The binder covers a face of 50S ribosomal protein L25 from Buchnera aphidicola that is built mostly from strands, with loops at its edges. Isoleucines and a tyrosine offer nonpolar surface there, beside histidines, a glutamine and an aspartate that can form hydrogen bonds.

The target sequence, possibly one domain of the protein, is: MIIIYGEERIHTGKSASRRLRKNNNQIPSIIYGPKKPILHISLDHNTVFHLQQNNNFNNCLLTIKIAHKSYVVSVHAVQRHCFKKKILHIDFLYQ

The starting binder is a nanobody: QVQLQESGGGLVQAGGSLRLSCAASGNTFDIRMLGWYRQAPGKEREFVAAIYVDGITNYADSVKGRFTISRDNAKNTVYLQMNSLKPEDTAVYYCASIISDYWGQGTQVTVSS

Structure prediction before any mutation:
Amino acid sequence: MIIIYGEERIHTGKSASRRLRKNNNQIPSIIYGPKKPILHISLDHNTVFHLQQNNNFNNCLLTIKIAHKSYVVSVHAVQRHCFKKKILHIDFLYQ
Amino acid sequence: QVQLQESGGGLVQAGGSLRLSCAASGNTFDIRMLGWYRQAPGKEREFVAAIYVDGITNYADSVKGRFTISRDNAKNTVYLQMNSLKPEDTAVYYCASIISDYWGQGTQVTVSS
Repeated sequence: MIIIYGEERIHTGKSASRRLRKNNNQIPSIIYGPKKPILHISLDHNTVFHLQQNNNFNNCLLTIKIAHKSYVVSVHAVQRHCFKKKILHIDFLYQ
Repeated sequence: QVQLQESGGGLVQAGGSLRLSCAASGNTFDIRMLGWYRQAPGKEREFVAAIYVDGITNYADSVKGRFTISRDNAKNTVYLQMNSLKPEDTAVYYCASIISDYWGQGTQVTVSS
């Protein structure tokens, strides 16, 4: 079971998303699914990038820990930069 | 680069129905999750409903059972069917690309009692 620590995003506007990426290495992400609220989160880019290179990330269930809460999720979509080795956004699905 | 164009707002009597439409264009990544927010005069903008490209929907508690969001992925158009409208539903309704933080200009919905 892969465990990733993240933070809940209070502000999800254009400026907040830009600061998240510019203040380095955070990936804005969502957790969505039926009958559960959409949760906006951020994850460390280097951590996620490393996990993807080991091919564990996209193929298994993940636990995302935010403060003292845990969410079991799967990766539904990954948005990547077309030129750089940079992840722009991840859509997670509640399990 | 995302463009969102709302239509379908208007004046309706309480208990009536309206259907809002939002035509979206832009990068396929930026329009994966589309939705609606609303803002009444003197109030903060509030979430109404969202739909992901796979069809999964989310609703605010205040509209569950009365509003239905749907989308046509071939046309990149999202719809909000609003039934059993109440005066407290009066607001400007904004279409939104939730992931990319783009917003439309809004369409006024006014529910008279």

Residues are numbered sequentially along each chain, without an antibody numbering scheme. Every structure and outcome here is computed, with no experiment behind it.

At the start, the binder's CDR1 places F29 against target Q79 and M33 against target I30, Y32 and I38, while its R32 forms a salt bridge with target D91. CDR2 gathers around target Y32 and the loop after it, and CDR3 reaches target I30, H89 and G13. Edits always refer to the binder, and each candidate is compared with the working design, the best so far.

Is a candidate with Y52G and D101N predicted to improve on the starting design?

Result: No, a large step backward. Binder Y52, in CDR2, lies against target Y32, H76 and D91 and hydrogen-bonds to D91, while binder D101, in CDR3, rests on target G13. The candidate has no reliable placement on the target. Glycine removes both ring and hydroxyl, a plausible cause, though the edits cannot be separated.

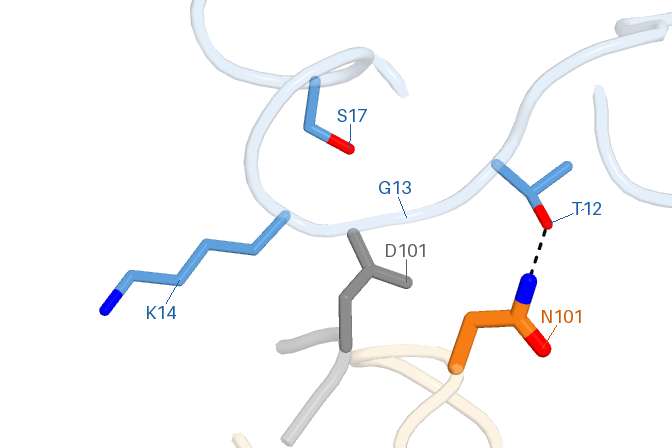
D101N near target T12, G13 and K14, with the old side chain gray, the new one orange and target residues blue. Here and below, any dashes link polar atoms that lie close in one sampled model; the text goes by what most predictions agree on, which may be fewer bonds.

Does predicted binding rise after F29S and D101G?

Result: No, it falls sharply. Both edits shrink side chains that touch the target, at Q79 and G13 respectively, and no dependable binding geometry emerges. The lost surface may matter, as may the flexibility glycine adds to CDR3.

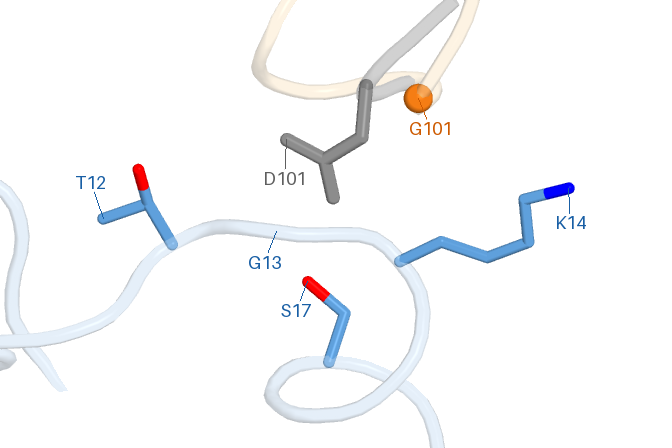
D101G near target T12, G13 and K14, laid onto the earlier design's pose.

Suppose someone swaps in I56D and N58Y. Is that a predicted upgrade?

Result: No, a major downgrade. In CDR2, I56 covers target Y32, G33 and P34, and N58 hydrogen-bonds to the backbone of target G33 and K36. The new complex is too uncertain to read. A charge on nonpolar surface, or a bulky ring where a small amide meets backbone, could each be responsible.

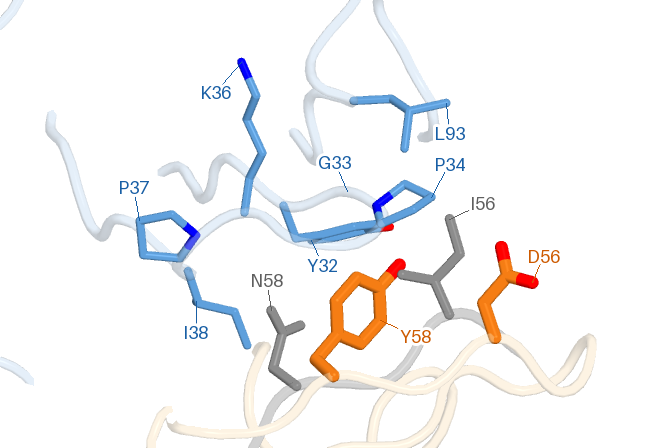
I56D and N58Y beside target Y32, G33, P34, K36 and I38.

Would F29I with I98V be expected to improve on the working design?

Result: No, a long step backward. Binder F29 leans on target Q79, whereas I98, in CDR3, only grazes target H40. Both replacements stay hydrophobic, yet the binder finds no convincing position. A branched side chain may substitute poorly for a flat ring, but these modest contacts do not explain so large a loss.

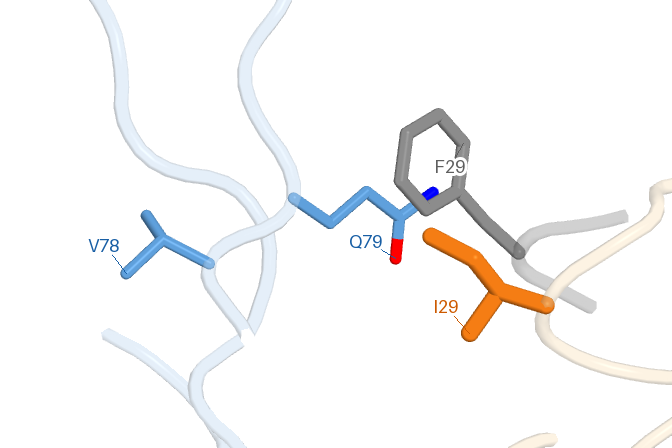
F29I beside target V78 and Q79, laid onto the earlier design's pose.

Does modelled binding rise after D30A and Y52V?

Result: No, it falls. Binder position 30, in CDR1, has no lasting contact before or after. Valine at 52 still touches target Y32 but gives up H76 and the hydrogen bond to D91. Nearby, binder D54 moves its hydrogen bond from target Y32 to H76, and binder I99 leaves target I30. The short, nonpolar valine is the likelier culprit.

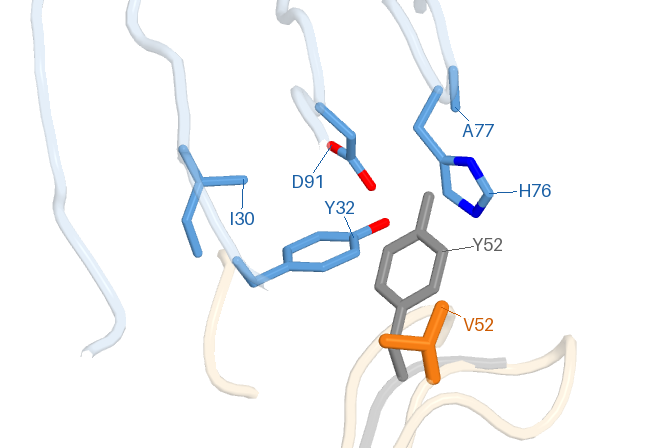
Y52V among target Y32, H76 and D91.

Suppose the edits are R32I and Y52W. Is that an upgrade for predicted binding?

Result: No, a severe downgrade. Isoleucine cannot reproduce binder R32's salt bridge to target D91 or its hydrogen bond to target H89, and tryptophan lacks the hydroxyl that Y52 offers D91. With no trustworthy arrangement to inspect, we can only suspect that depriving this carboxylate of its partners is costly.

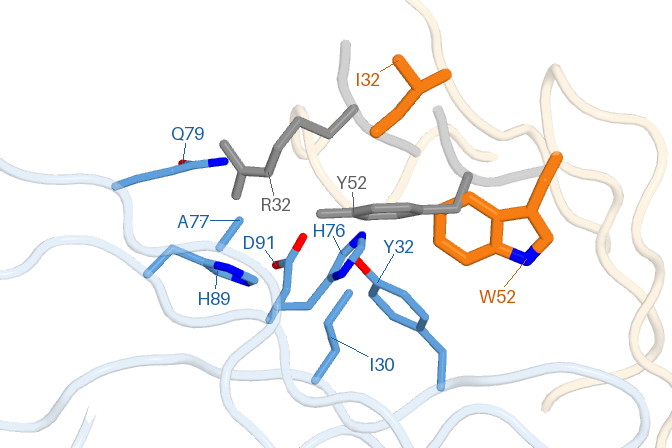
R32I and Y52W near target Y32, H76, H89 and D91.

Is Y52W paired with I99S a predicted improvement?

Result: No, a big step backward, again without a settled position on the target. This time the arginine remains, but CDR3 loses the isoleucine that covers target I30 and H89. Tryptophan may be too large for its site, or serine too small and polar for its own.

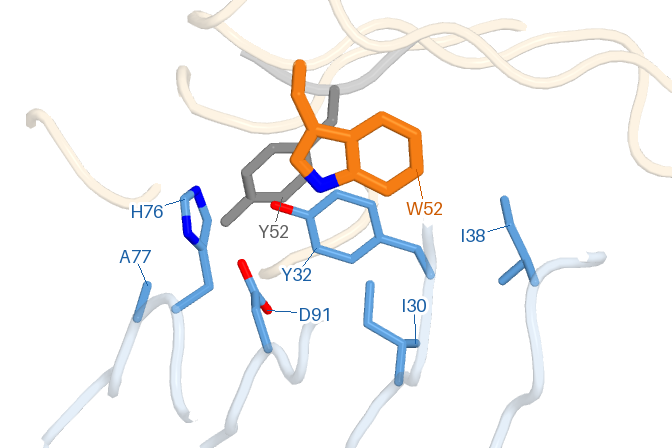
Y52W among target I30, Y32, H76 and D91.

Does computed binding rise after D30S and D54Q?

Result: No, it falls steeply. Binder D30 makes no steady contact, while D54, in CDR2, touches and hydrogen-bonds to target Y32. The candidate's placement is unresolved. Glutamine is longer and uncharged, which may spoil that bond, although an effect of serine on the shape of CDR1 is also possible.

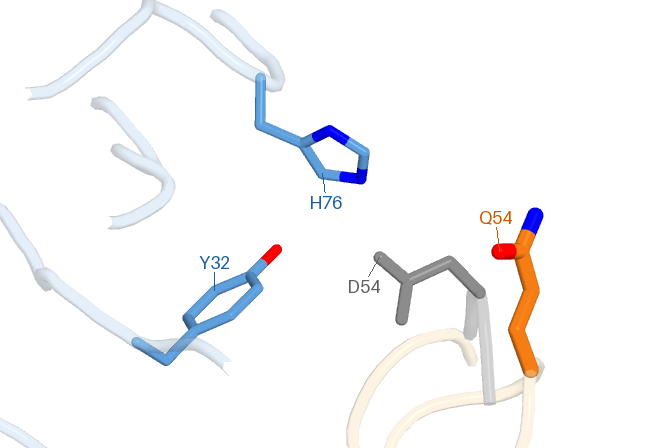
D54Q beside target Y32 and H76.

Suppose we try Y52D and D101S. Is that a predicted upgrade?

Result: Yes, an upgrade, and both edits enter the working design. Binder D52 gives up the tyrosine's contact with target D91 but hydrogen-bonds to target Y32 and H76. Binder R32 and D54 now also bond to H76, although D54 loses its bond to Y32. In CDR3, S101 touches and hydrogen-bonds to target T12, where the aspartate only rested on G13.

Position 52 therefore does not need a ring, and a well-placed polar group may count for more. Either edit, or both, could supply the gain.

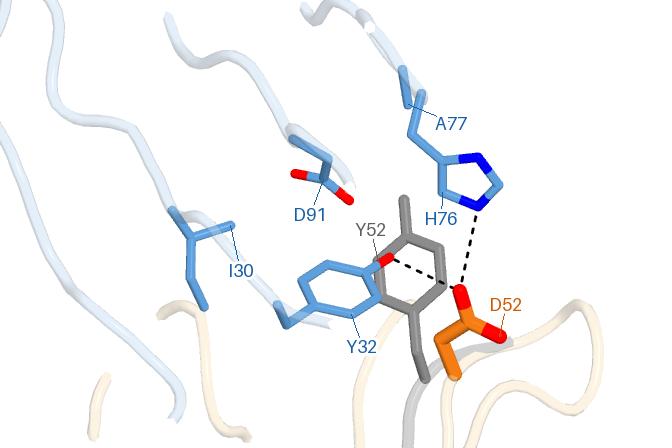
Y52D among target Y32, H76 and D91.

Are F29Q and R32I predicted to improve on this working design?

Result: No, a large step backward. The edits remove the ring against target Q79 and the arginine linking target H76 and D91, and the binder no longer docks with any certainty. Losing the salt bridge is a reasonable explanation, but CDR1 changes in both places at once.

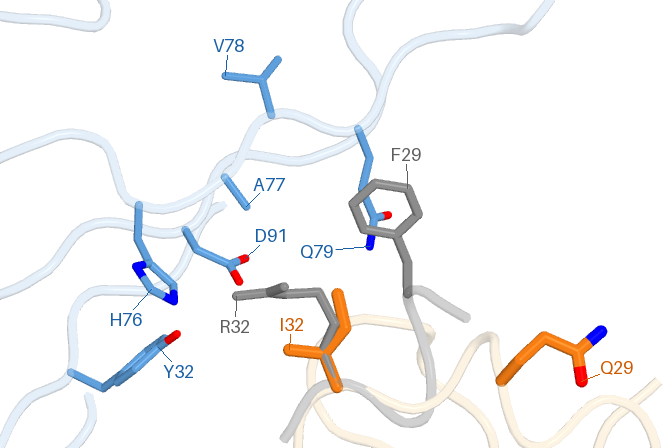
F29Q and R32I near target H76, Q79 and D91.

Does predicted binding rise after F29L and I98H?

Result: No, it falls. Leucine keeps the contact with target Q79 and adds H89. Binder I98, which now lies against target I38, becomes a histidine that only brushes target I30, I38 and H40. Binder R32 also loses its bond to target H76, and S101 fits less closely against target T12. Trading a snug hydrophobic contact for a loose polar one may outweigh what leucine adds.

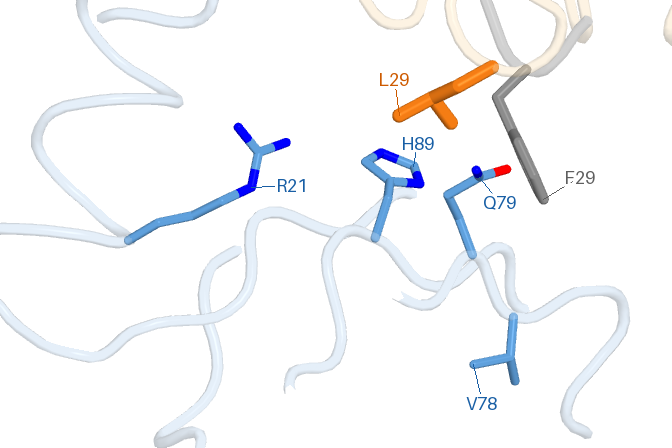
F29L near target Q79 and H89.

Suppose someone introduces R32M and S100D. Is that a modelled upgrade?

Result: No, a steep downgrade. Methionine touches target A77 but forfeits both the salt bridge to target D91 and the hydrogen bond to H76. Binder position 100, in CDR3, only skims the target near G13 and K14 with either side chain. The evidence points toward the missing positive charge, since methionine supplies length without it.

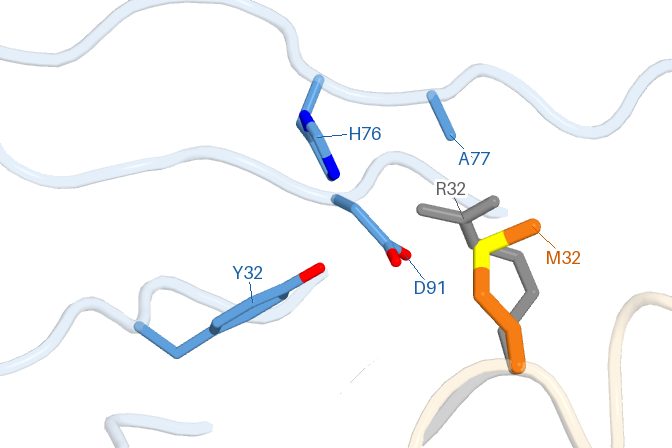
R32M near target H76, A77 and D91.

Would F29Y with M33L be expected to improve on the working design?

Result: Yes, a large improvement, and both edits are carried forward. Where phenylalanine meets only target Q79, binder Y29 nestles among target A77, V78, Q79, H89 and D91. It hydrogen-bonds to H89 and D91, and to the backbone of A77 and D91. Binder L33 keeps target Y32 but lets go of I38.

Elsewhere, binder R32 exchanges its bond to target H76 for contact with A77, and I56 and N58 draw in against target P34. The tyrosine's hydroxyl probably anchors its ring in the strands, though leucine's share is not isolated.

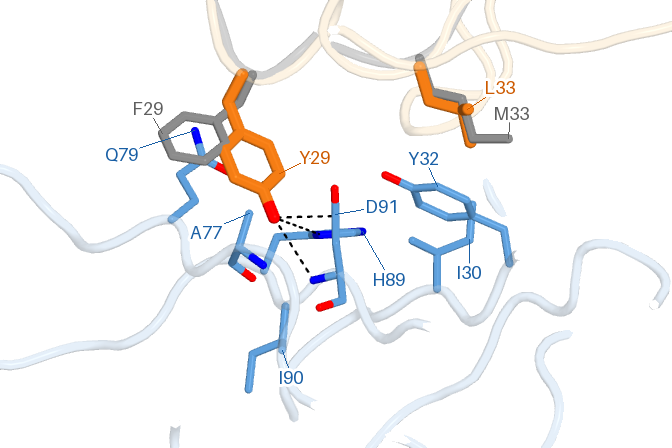
F29Y and M33L with target Y32, A77, Q79, H89 and D91.

Does computed binding rise after Y29A and N58Y?

Result: No, it falls a long way. Alanine cannot reach the tyrosine's partners around target H89 and D91, and position 58 loses the amide that bonds to the backbone of target G33, P34 and K36. No credible complex is predicted, and either loss might suffice.

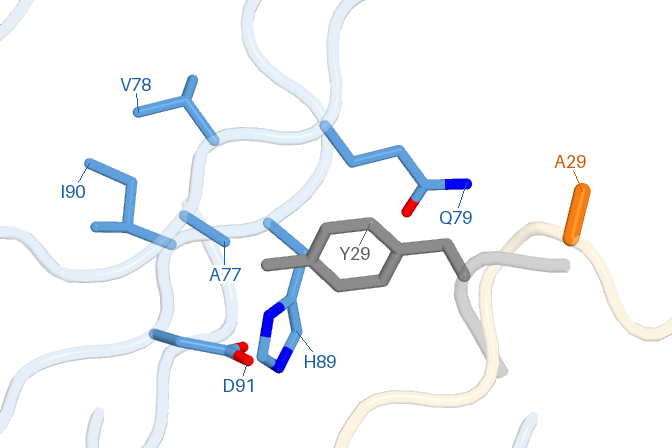
Y29A near target A77, Q79, H89 and D91, laid onto the earlier design's pose.

Suppose the edits are Y29R and D52Y. Is that a predicted upgrade?

Result: No, a major downgrade. Binder R29 touches target Q79 and H89 and hydrogen-bonds to Q79, but it loses the bonds to A77, H89 and D91 and brings its charge close to target R21. Binder Y52 regains its original contacts, giving up the aspartate's bonds to target Y32 and H76. Lost hydrogen bonds and repulsion between like charges probably both contribute.

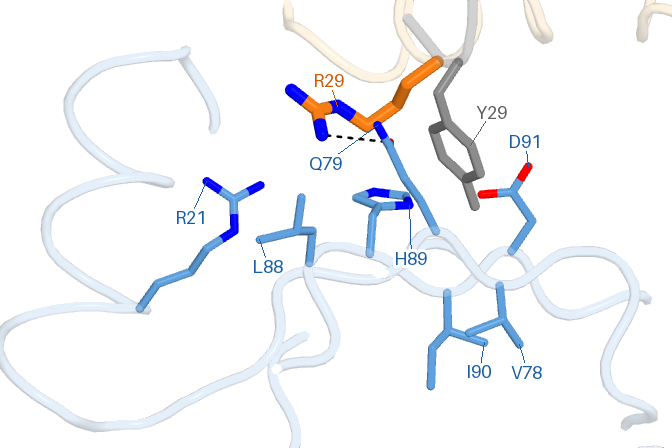
Y29R near target R21, Q79, H89 and D91.

Is a candidate with Y29F and D52F predicted to be an improvement?

Result: No, a large step backward. Binder F29 still touches target Q79 and H89, and F52 lies against target Y32 and H76, but neither can hydrogen-bond through its side chain. Binder N58 also loses its bond to the backbone of target P34. L33 is still present, so it cannot sustain the gain with these rings, which suggests that the polar groups matter.

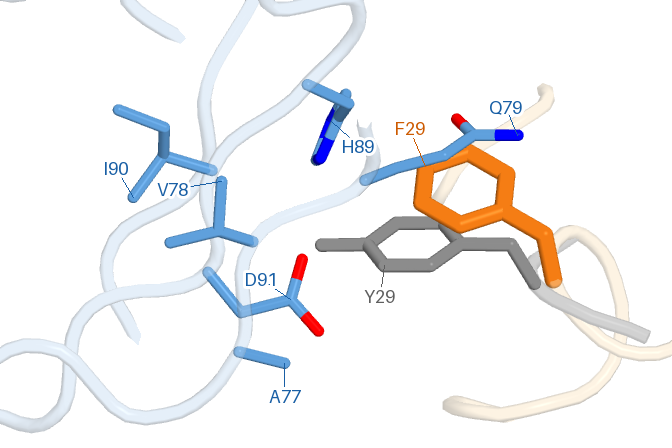
Y29F among target A77, Q79, H89 and D91.

Does modelled binding rise after I99Y and S101N?

Result: No, it falls. Binder Y99 keeps the contact with target H89 and adds a hydrogen bond to D91. However, binder Y29 loses H89 and its bond to D91's backbone, gaining one to the backbone of target V78. Binder N101 still bonds to target T12, though no longer to its backbone. The tyrosines may be competing for the same site.

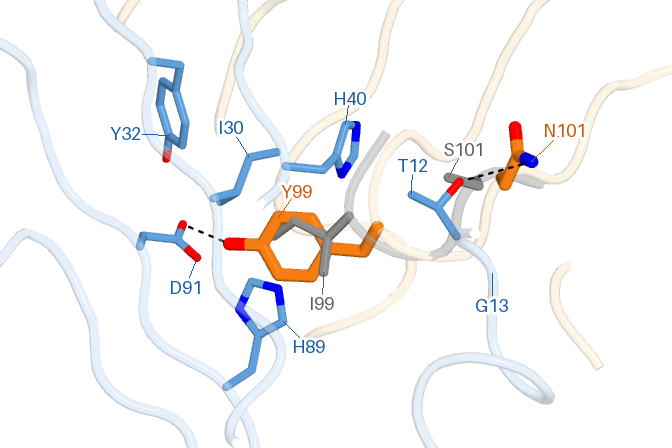
I99Y and S101N near target T12, H89 and D91.

The best design overall carries F29Y, M33L, Y52D and D101S. It is predicted to bind far better than the start, with a confidently modelled interface.

Its sequence is: QVQLQESGGGLVQAGGSLRLSCAASGNTYDIRLLGWYRQAPGKEREFVAAIDVDGITNYADSVKGRFTISRDNAKNTVYLQMNSLKPEDTAVYYCASIISSYWGQGTQVTVSS

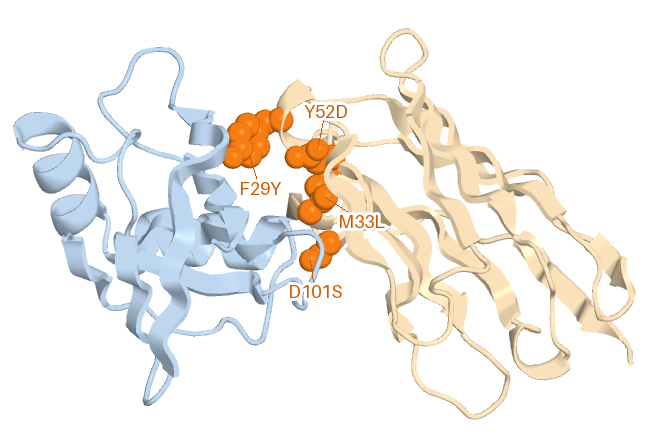
The final complex, with the target pale blue, the binder pale orange and side chains that differ from the start as orange spheres.

What does this target want from a binder? Since the edits come in pairs, each preference is an inference. Around target A77, H89 and D91, the predictions favor tyrosine at binder position 29, offering both a ring and a hydroxyl, with arginine at 32 to pair with D91. At target Y32 and H76, they favor short hydrogen-bond acceptors, the aspartates at binder positions 52 and 54.

Toward the edges, they favor small polar residues: binder N58 for the backbone of the target loop from G33 to K36, and binder S101 for target T12. Hydrophobic side chains complete the fit, with binder L33 on target Y32, I56 on P34 and L93, framework F47 and I98 on I38, and I99 on H89.

The predictions discourage neutralizing binder position 32, putting a positive charge at 29 near target R21, using a purely nonpolar residue or tryptophan at 52, and placing a bulky ring at 58. They also caution against a new hydrogen bond, like that from tyrosine at 99, when it comes at the expense of those already holding the interface.